# Side-chain substitutions in a nanobody against a PTS EIIB protein

The target is the PTS EIIB type-2 domain-containing protein from Eubacteriales.

Target sequence: MYKIMTICVNGVGTSIMAKKLVSNSISELGYNIKDIEIDETSFSKVETVSCDLLITTAGLGERIPDSVRSHIDVVTVVNMISGKEKMKEALKPYLEKAANDGLISKK

Starting nanobody, numbered sequentially along the chain: DVQLVESGGGVVQPGGSLRLSCVASGYTSDIRAMGWYRQAPGKEREKVAHINSRGSIEYADSAKGRFTISRDESKNTVYLQMNSLRPEDTAAYYCRAIVGFGRDVYWGQGTLVTVSS

Folding the sequences together gives this model.
Amino acid sequence: MYKIMTICVNGVGTSIMAKKLVSNSISELGYNIKDIEIDETSFSKVETVSCDLLITTAGLGERIPDSVRSHIDVVTVVNMISGKEKMKEALKPYLEKAANDGLISKK
Amino acid sequence: DVQLVESGGGVVQPGGSLRLSCVASGYTSDIRAMGWYRQAPGKEREKVAHINSRGSIEYADSAKGRFTISRDESKNTVYLQMNSLRPEDTAAYYCRAIVGFGRDVYWGQGTLVTVSS
Repeated sequence: MYKIMTICVNGVGTSIMAKKLVSNSISELGYNIKDIEIDETSFSKVETVSCDLLITTAGLGERIPDSVRSHIDVVTVVNMISGKEKMKEALKPYLEKAANDGLISKK
Repeated sequence: DVQLVESGGGVVQPGGSLRLSCVASGYTSDIRAMGWYRQAPGKEREKVAHINSRGSIEYADSAKGRFTISRDESKNTVYLQMNSLRPEDTAAYYCRAIVGFGRDVYWGQGTLVTVSS
């Protein structure tokens, strides 16, 4: 499975909305969502995360340690809970790379 | 580390069929995807088919309708059933695996397929 982790600054409702935004954006780009796992993590746990792609805001993204960035792709967006077209633009190059590697497939 | 061994190549007439096998050994629990690539003399290596750990399959346009990728229940052996073979399918066929979140790439040594009268 291609694993995406989100880092949000707000509570449970924001986590649910971020997962939905990411999932809908991936599906609209034409990829099989069955190949993708989307979970939340906190910034305090970021050094122990194992995933393919980390999605967060620009402010938190600048604080991601080099030790994490060395092996995890990090993408920043303005809004984690709305703005589907911006999310699609941000995800597109990473999803294309994953598809080229055979990790995910088109619908 | 992962080791990949291909077999099943040979010489076949146009319209014929071959079944390629790729056996993975070593630390196979972290294999995320396996697939087949091919390289004809003087050309770049090109994708033929992939299967991921969820069973999702993708074919190159040149393979659709003629080739079928599958795997055994252990997920350590991947097959390529090639039907309706044409001279332009002549190439070395390579098995490829993607392993771990680092996306380390492993290749087999290749198996030769020759399609000629």

All structures here are computed models, and the binding outcomes drawn from them are predictions, not measurements.

## 1. R32G, R54K and R103K

R32G, R54K and R103K on the binder: predicted binding falls far below that of the parent, the best design so far. In the parent, R32 of CDR1 hydrogen-bonds to the backbone of target M1, forms a salt bridge with target D52 and lies against target L103. Binder R54 in CDR2 touches target M1, while R103 in CDR3 pairs with target D52 and D101.

The mutant cannot be placed reliably, so its contacts are unknown. The lysines keep their positions positive whereas glycine removes a whole side chain, making R32G a plausible but unproven cause. The starting design remains the parent.

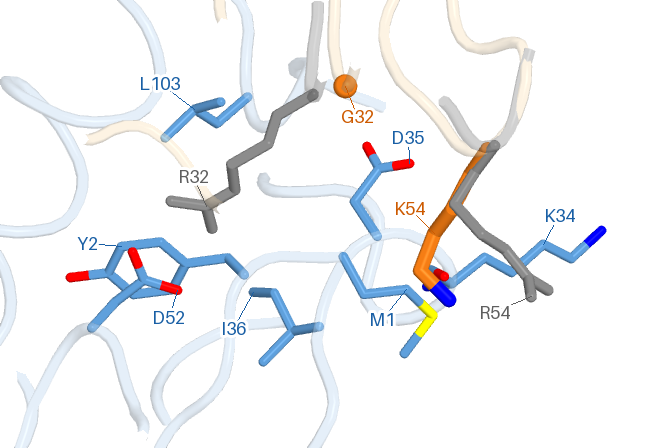
R54K and R32G laid onto the parent's pose, with old side chains gray, new ones orange, and target M1, D35, D52 and L103 among the residues in blue. Here and below, any dashes link polar atoms that lie close in one sampled model; only those that persist from model to model count as bonds in the text.

## 2. S53D

With S53D, the binder is predicted to hold the target more firmly. This CDR2 serine hydrogen-bonds to the backbone of target M1, and aspartate keeps that bond while also resting against the methionine. A carboxylate may suit this spot because the target's chain begins here, and a free amino terminus is usually positive. S53D is carried forward.

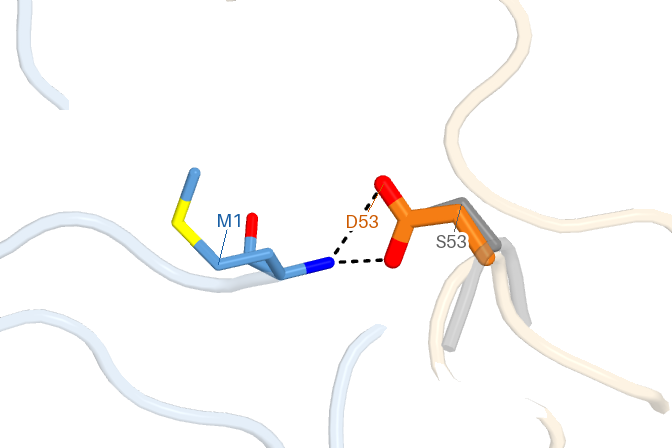
S53D beside target M1.

## 3. R32Y, S56W and I98T

The R32Y, S56W and I98T mutant is expected to bind far less tightly than the parent. Besides removing the R32 salt bridge, it puts a bulky ring where binder S56 hydrogen-bonds to target D35, and a smaller, polar side chain where binder I98 meets target L103. Any of these could hurt, but the modeled complex is too uncertain to show how. None is kept.

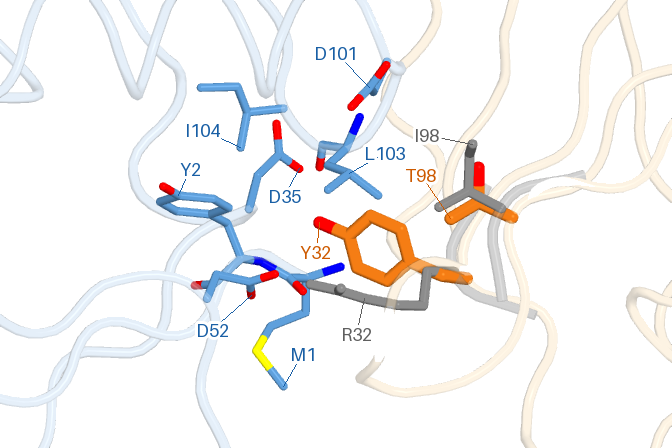
R32Y and I98T superimposed on the parent's pose, near target M1, D52, D101 and L103.

## 4. R32Y

Engineered into the parent alone, R32Y loosens predicted binding. Tyrosine only grazes target M1 and L103, and it has no positive charge to offer target D52. Binder A33 also parts from target G102, and binder F101 from target K3 and D52. New hydrogen bonds from binder K47, R54 and R103 do not compensate, so R32 stays. The loss is smaller than in mutant 3, suggesting that S56W, I98T or both do additional harm there.

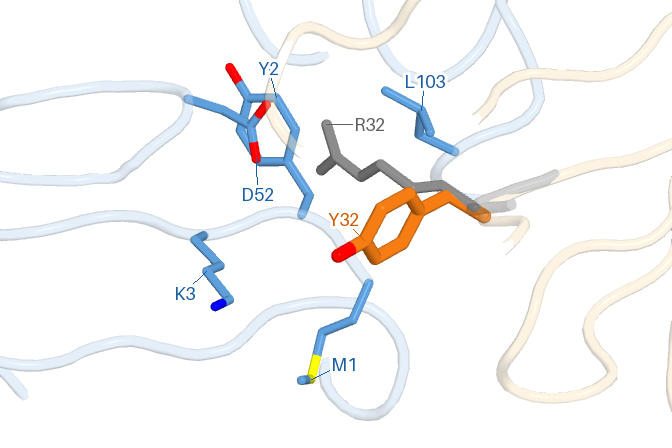
R32Y among target M1, Y2, K3, D52 and L103.

## 5. R54G, S56A and R103V

With R54G, S56A and R103V, the binder's modeled hold on the target loosens greatly. Glycine gives up the contact with target M1, and alanine lacks the hydroxyl that bonds to target D35. Valine finds no lasting partner, whereas the parent's R103 forms salt bridges with target D52, D73 and D101. Taking a cation away from this acidic patch is probably costly, although its share cannot be separated from the others. The parent stands.

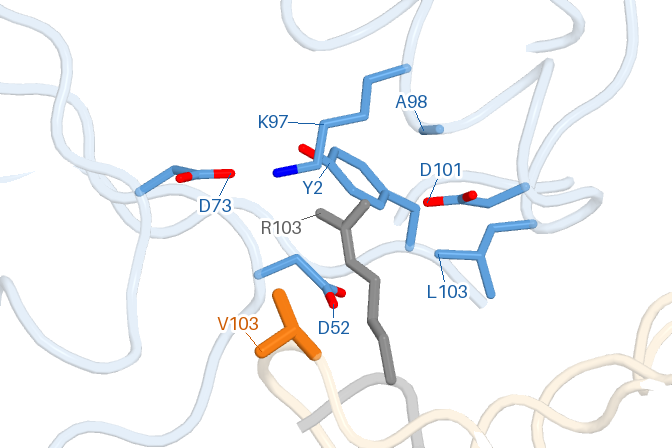
R103V with target D52, D73, K97, D101 and L103.

## 6. R54V and F101M

R54V and F101M on the binder: predicted binding goes up relative to the parent. Binder position 54 moves its contact from target M1 to D35. In CDR3, phenylalanine lies across target K3, S50, C51 and D52, while methionine touches only C51 and D52.

The contacts do not readily explain the gain. A compact valine or a flexible methionine may simply fit better, but neither is tested alone. Both substitutions enter the parent.

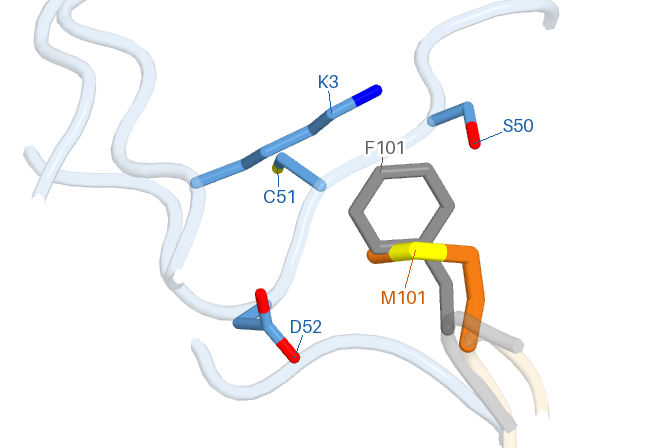
F101M next to target K3, S50, C51 and D52.

## 7. N52R and R96K

With N52R and R96K, the binder is predicted to hold the target much less firmly. In CDR2, N52 hydrogen-bonds to target D35 and the backbone of target L103. Arginine instead forms a salt bridge with D35 and bonds to target S105 and the target G102 backbone, while binder V54 loses touch with D35. In CDR3, K96 keeps the backbone bond to target D101 but drops the salt bridge.

The new arginine looks well connected, so attractive contacts alone are a poor guide. It may crowd a site suited to a short side chain, or the lost bridge may matter. Both substitutions are discarded.

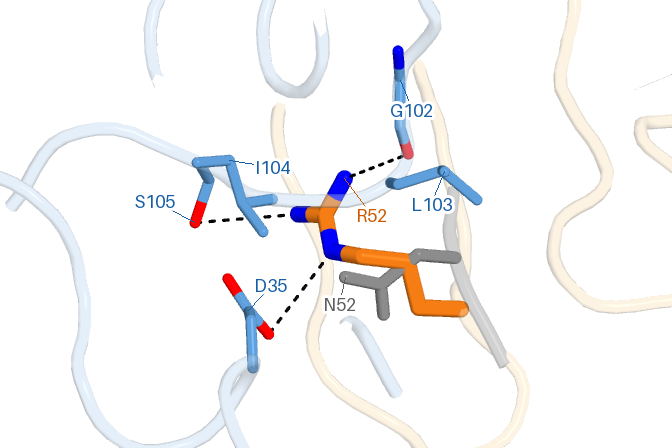
N52R with target D35, G102, L103, I104 and S105.

## 8. R103K

The R103K mutant is expected to bind about as well as the parent. Here the parent's arginine pairs with target D101. Lysine pairs with target D52 instead, sits near the like-charged target K97 and still leans on target L103. Either long cation apparently serves among these acids, which also makes R103K a less likely cause of the drop in mutant 1. The parent keeps R103.

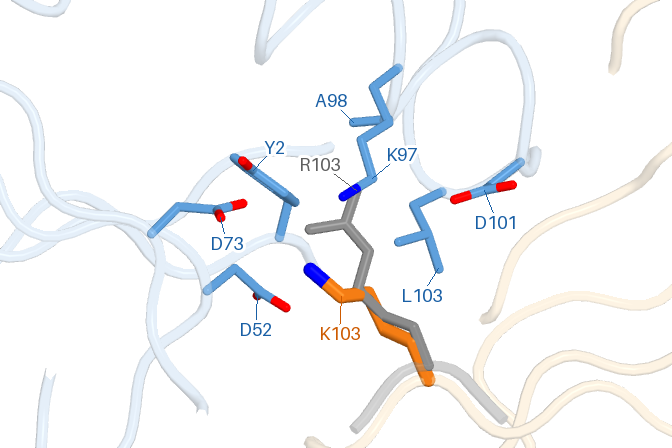
R103K among target D52, D73, K97, D101 and L103.

## 9. A33V, I98L and G102R

Built into the parent together, A33V, I98L and G102R tighten predicted binding. Binder A33 touches only target G102, whereas valine also reaches target L103. Leucine at binder position 98 preserves isoleucine's contact with that same residue. Binder G102 has no stable partner, but arginine there extends to target H71.

Fuller nonpolar cover of target L103 and a wider CDR3 footprint could each help. The set wins even though binder N52 stops resting on target L103 and binder R96 loses its backbone bond to target D101. All three substitutions are carried forward.

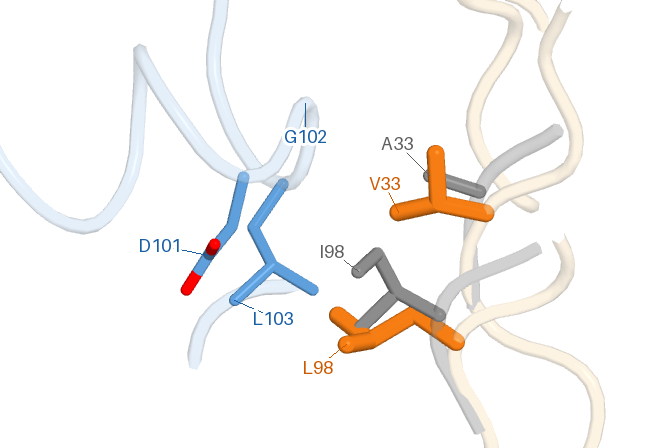
A33V and I98L beside target D101, G102 and L103.

## 10. R32P and D53E

With R32P and D53E, the binder's computed hold on the target loosens. Glutamate retains both the charge and the bond to the target M1 backbone, but proline keeps none of arginine's contacts, so R32P is the likelier cause. Binder M101 also leaves target D52, and binder R96 trades its salt bridge with target D101 for a backbone bond. The parent is unchanged.

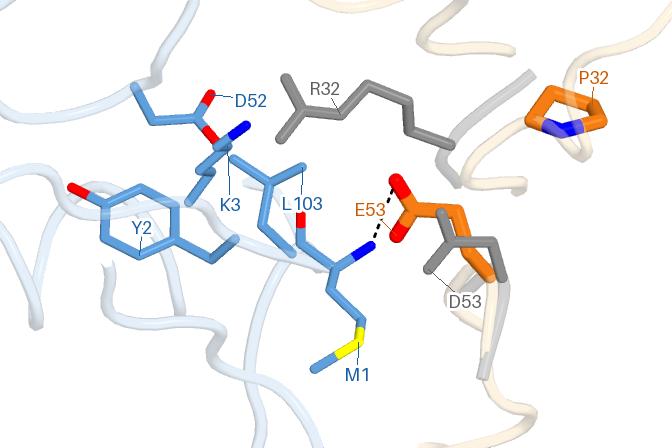
R32P and D53E near target M1, D52 and L103.

## 11. V54Q and S56N

V54Q and S56N on the binder: predicted binding goes down relative to the parent. Valine sits against target M1 and D35, which glutamine merely brushes. Asparagine still hydrogen-bonds to target D35, but nearby binder N52 loses its bonds to D35 and the target L103 backbone, turning to the target G102 backbone instead. Binder E58 also slips off target S105. The longer side chains seem to disturb how CDR2 fits, and neither is kept.

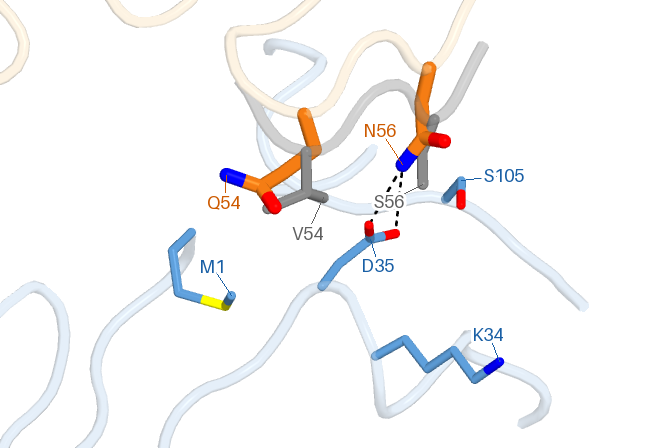
S56N and V54Q with target M1, K34, D35 and S105.

## 12. R32P and D53L

With R32P and D53L, the binder is expected to grip the target less firmly. Proline only skims target L103, without arginine's bonds to target M1 and D52. Leucine, whose side chain cannot hydrogen-bond, loses aspartate's link to target M1. The outcome resembles that of mutant 10, where this link survives, pointing to the shared R32P as a likely cause. The parent stays.

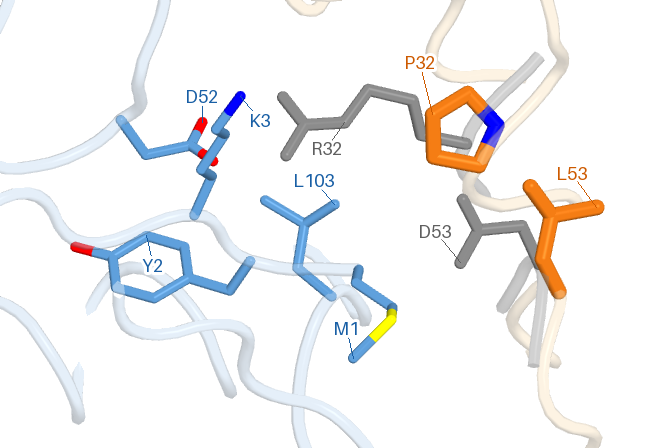
R32P and D53L alongside target M1, D52 and L103.

## 13. R32I and L98V

The R32I and L98V mutant is predicted to bind less tightly than the parent. Isoleucine keeps arginine's contact with target L103 but cannot reproduce its polar bonds to target M1 and D52. The shorter valine no longer reaches target L103 and scarcely meets target D101. Nonpolar contact alone appears insufficient at binder position 32, though L98V may share the blame. Neither is adopted.

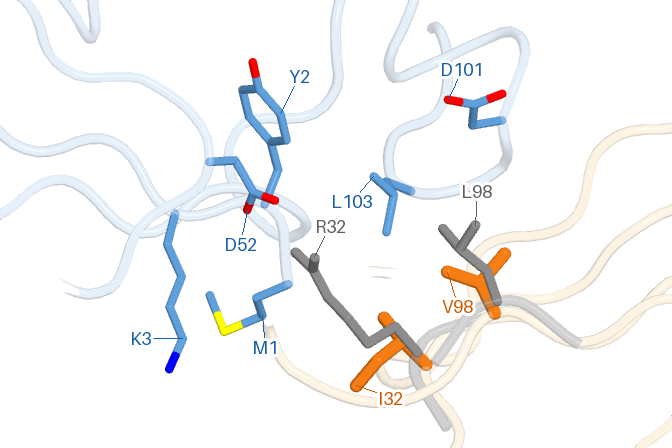
R32I and L98V with target M1, D52, D101 and L103.

## 14. E58Y

Introduced into the parent, E58Y roughly preserves predicted binding. This CDR2 glutamate touches target S105 and hydrogen-bonds to the backbone of target K106, while tyrosine makes no persistent contact. Elsewhere, binder N52 gains a bond to the target G102 backbone, and binder R96 loses its salt bridge with target D101. Either the changes offset each other or the contacts at the target's tail contribute little. E58 is retained.

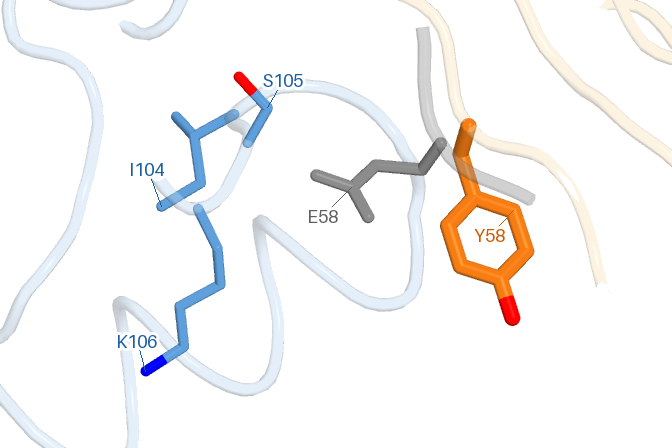
E58Y beside target I104, S105 and K106.

## 15. V33Y, E58H and M101F

With V33Y, E58H and M101F, the binder's predicted hold on the target loosens sharply. No dependable complex emerges, so the explanation rests on earlier mutants. Binder position 58 has tolerated losing its contacts, and phenylalanine at 101 has already fitted against target C51 and D52, where methionine now sits. Suspicion therefore falls on V33Y, whose ring may be too large for the space against target G102 and L103. The parent is kept.

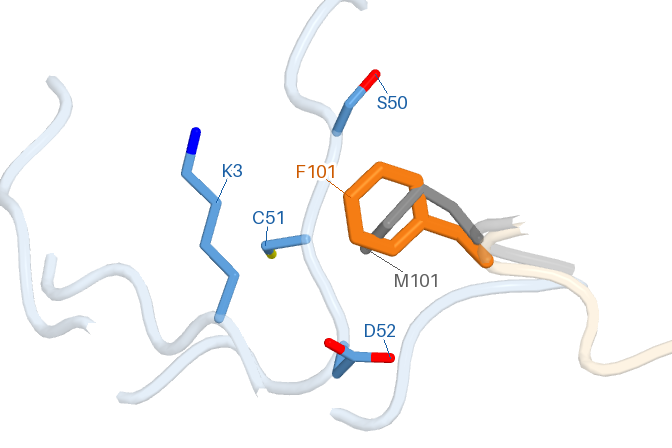
M101F near target K3, S50, C51 and D52.

## 16. R32H and R96Q

R32H and R96Q on the binder: computed binding drops below the parent's. Histidine, shorter and mostly neutral, loses the salt bridge to target D52 and makes only glancing contact with target M1 and L103. Uncharged glutamine lets go of target D101.

As in mutants 12 and 13, binder R103 gives up its own bridge to target D101 and bonds to the target M1 backbone, while binder M101 leaves target D52. Replacing R32 thus seems to rearrange CDR3 as well. Neither substitution is retained.

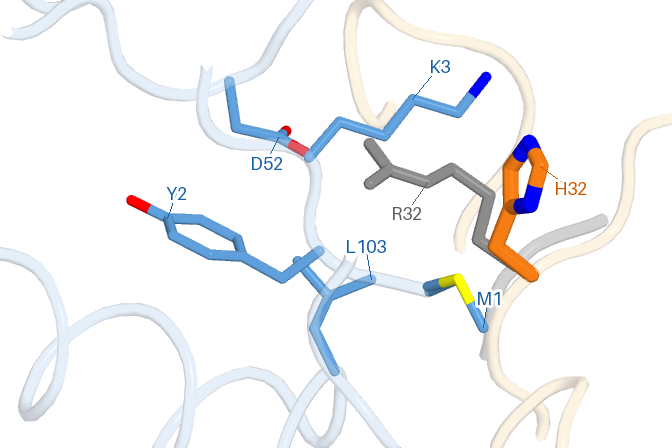
R32H among target M1, Y2, K3, D52 and L103.

## 17. V33Y, S56T and R103V

With V33Y, S56T and R103V, the binder is predicted to hold the target far less firmly. Its position on the target is too uncertain to assign new contacts. Valine cannot replace the salt bridges from R103 to target D52 and D101, tyrosine may crowd target G102, and threonine adds a methyl beside the hydroxyl that bonds to target D35. V33Y and R103V each appear in another large loss, but neither is isolated. The parent stands.

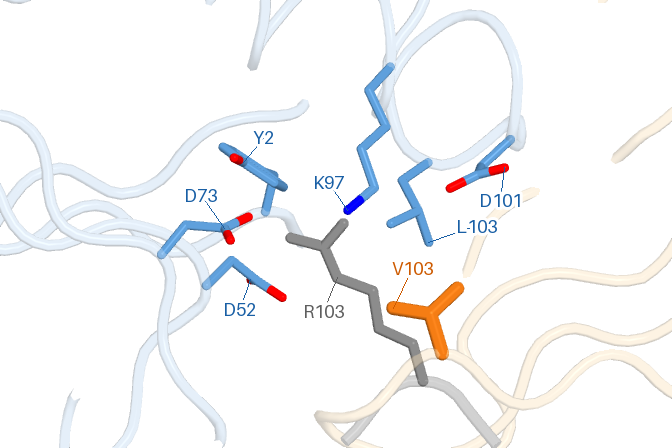
R103V beside target D52, D73, K97, D101 and L103.

## What this target wants from a binder

The best design is mutant 9, which carries A33V, S53D, R54V, I98L, F101M and G102R. Its interface is modeled with confidence, and it is predicted to bind far better than the starting nanobody.

Final sequence: DVQLVESGGGVVQPGGSLRLSCVASGYTSDIRVMGWYRQAPGKEREKVAHINDVGSIEYADSAKGRFTISRDESKNTVYLQMNSLRPEDTAAYYCRALVGMRRDVYWGQGTLVTVSS

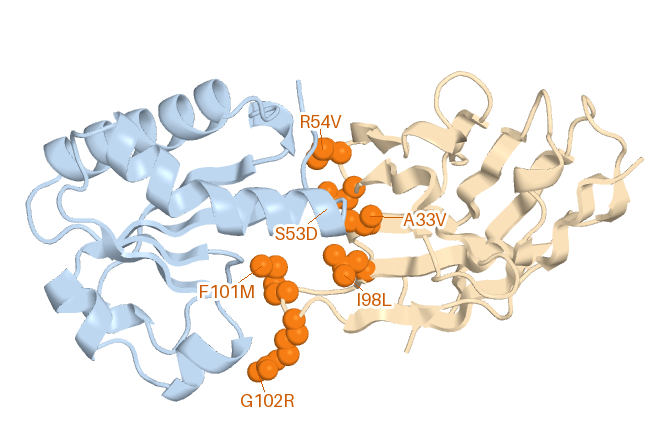
The whole final complex, with the target pale blue, the binder pale orange and the side chains that differ from the start as orange spheres.

The predictions favor long, positive side chains facing target D52 and D101. Binder R32 has the strongest support: it combines a salt bridge, a backbone hydrogen bond and nonpolar contact, and every mutant lacking it fares worse. Binder position 103 accepts arginine or lysine. Arginine also appears preferable at 96, although it is only ever replaced alongside another substitution.

Around target G102 and L103, the models favor medium-sized nonpolar side chains, V33 and L98. Binder M101 lies against target C51 and D52, and binder R102 reaches target H71. These residues arrive in groups, so their individual worth is uncertain.

In CDR2, the predictions favor aspartate at 53 beside target M1, and compact side chains around target D35: polar N52 and S56, with nonpolar V54. Binder position 58 seems more tolerant.

The computed losses argue against replacing R32, removing the positive charge at 96 or 103, shortening the side chain at 98, or placing bulky residues at binder positions 33, 52 and 56.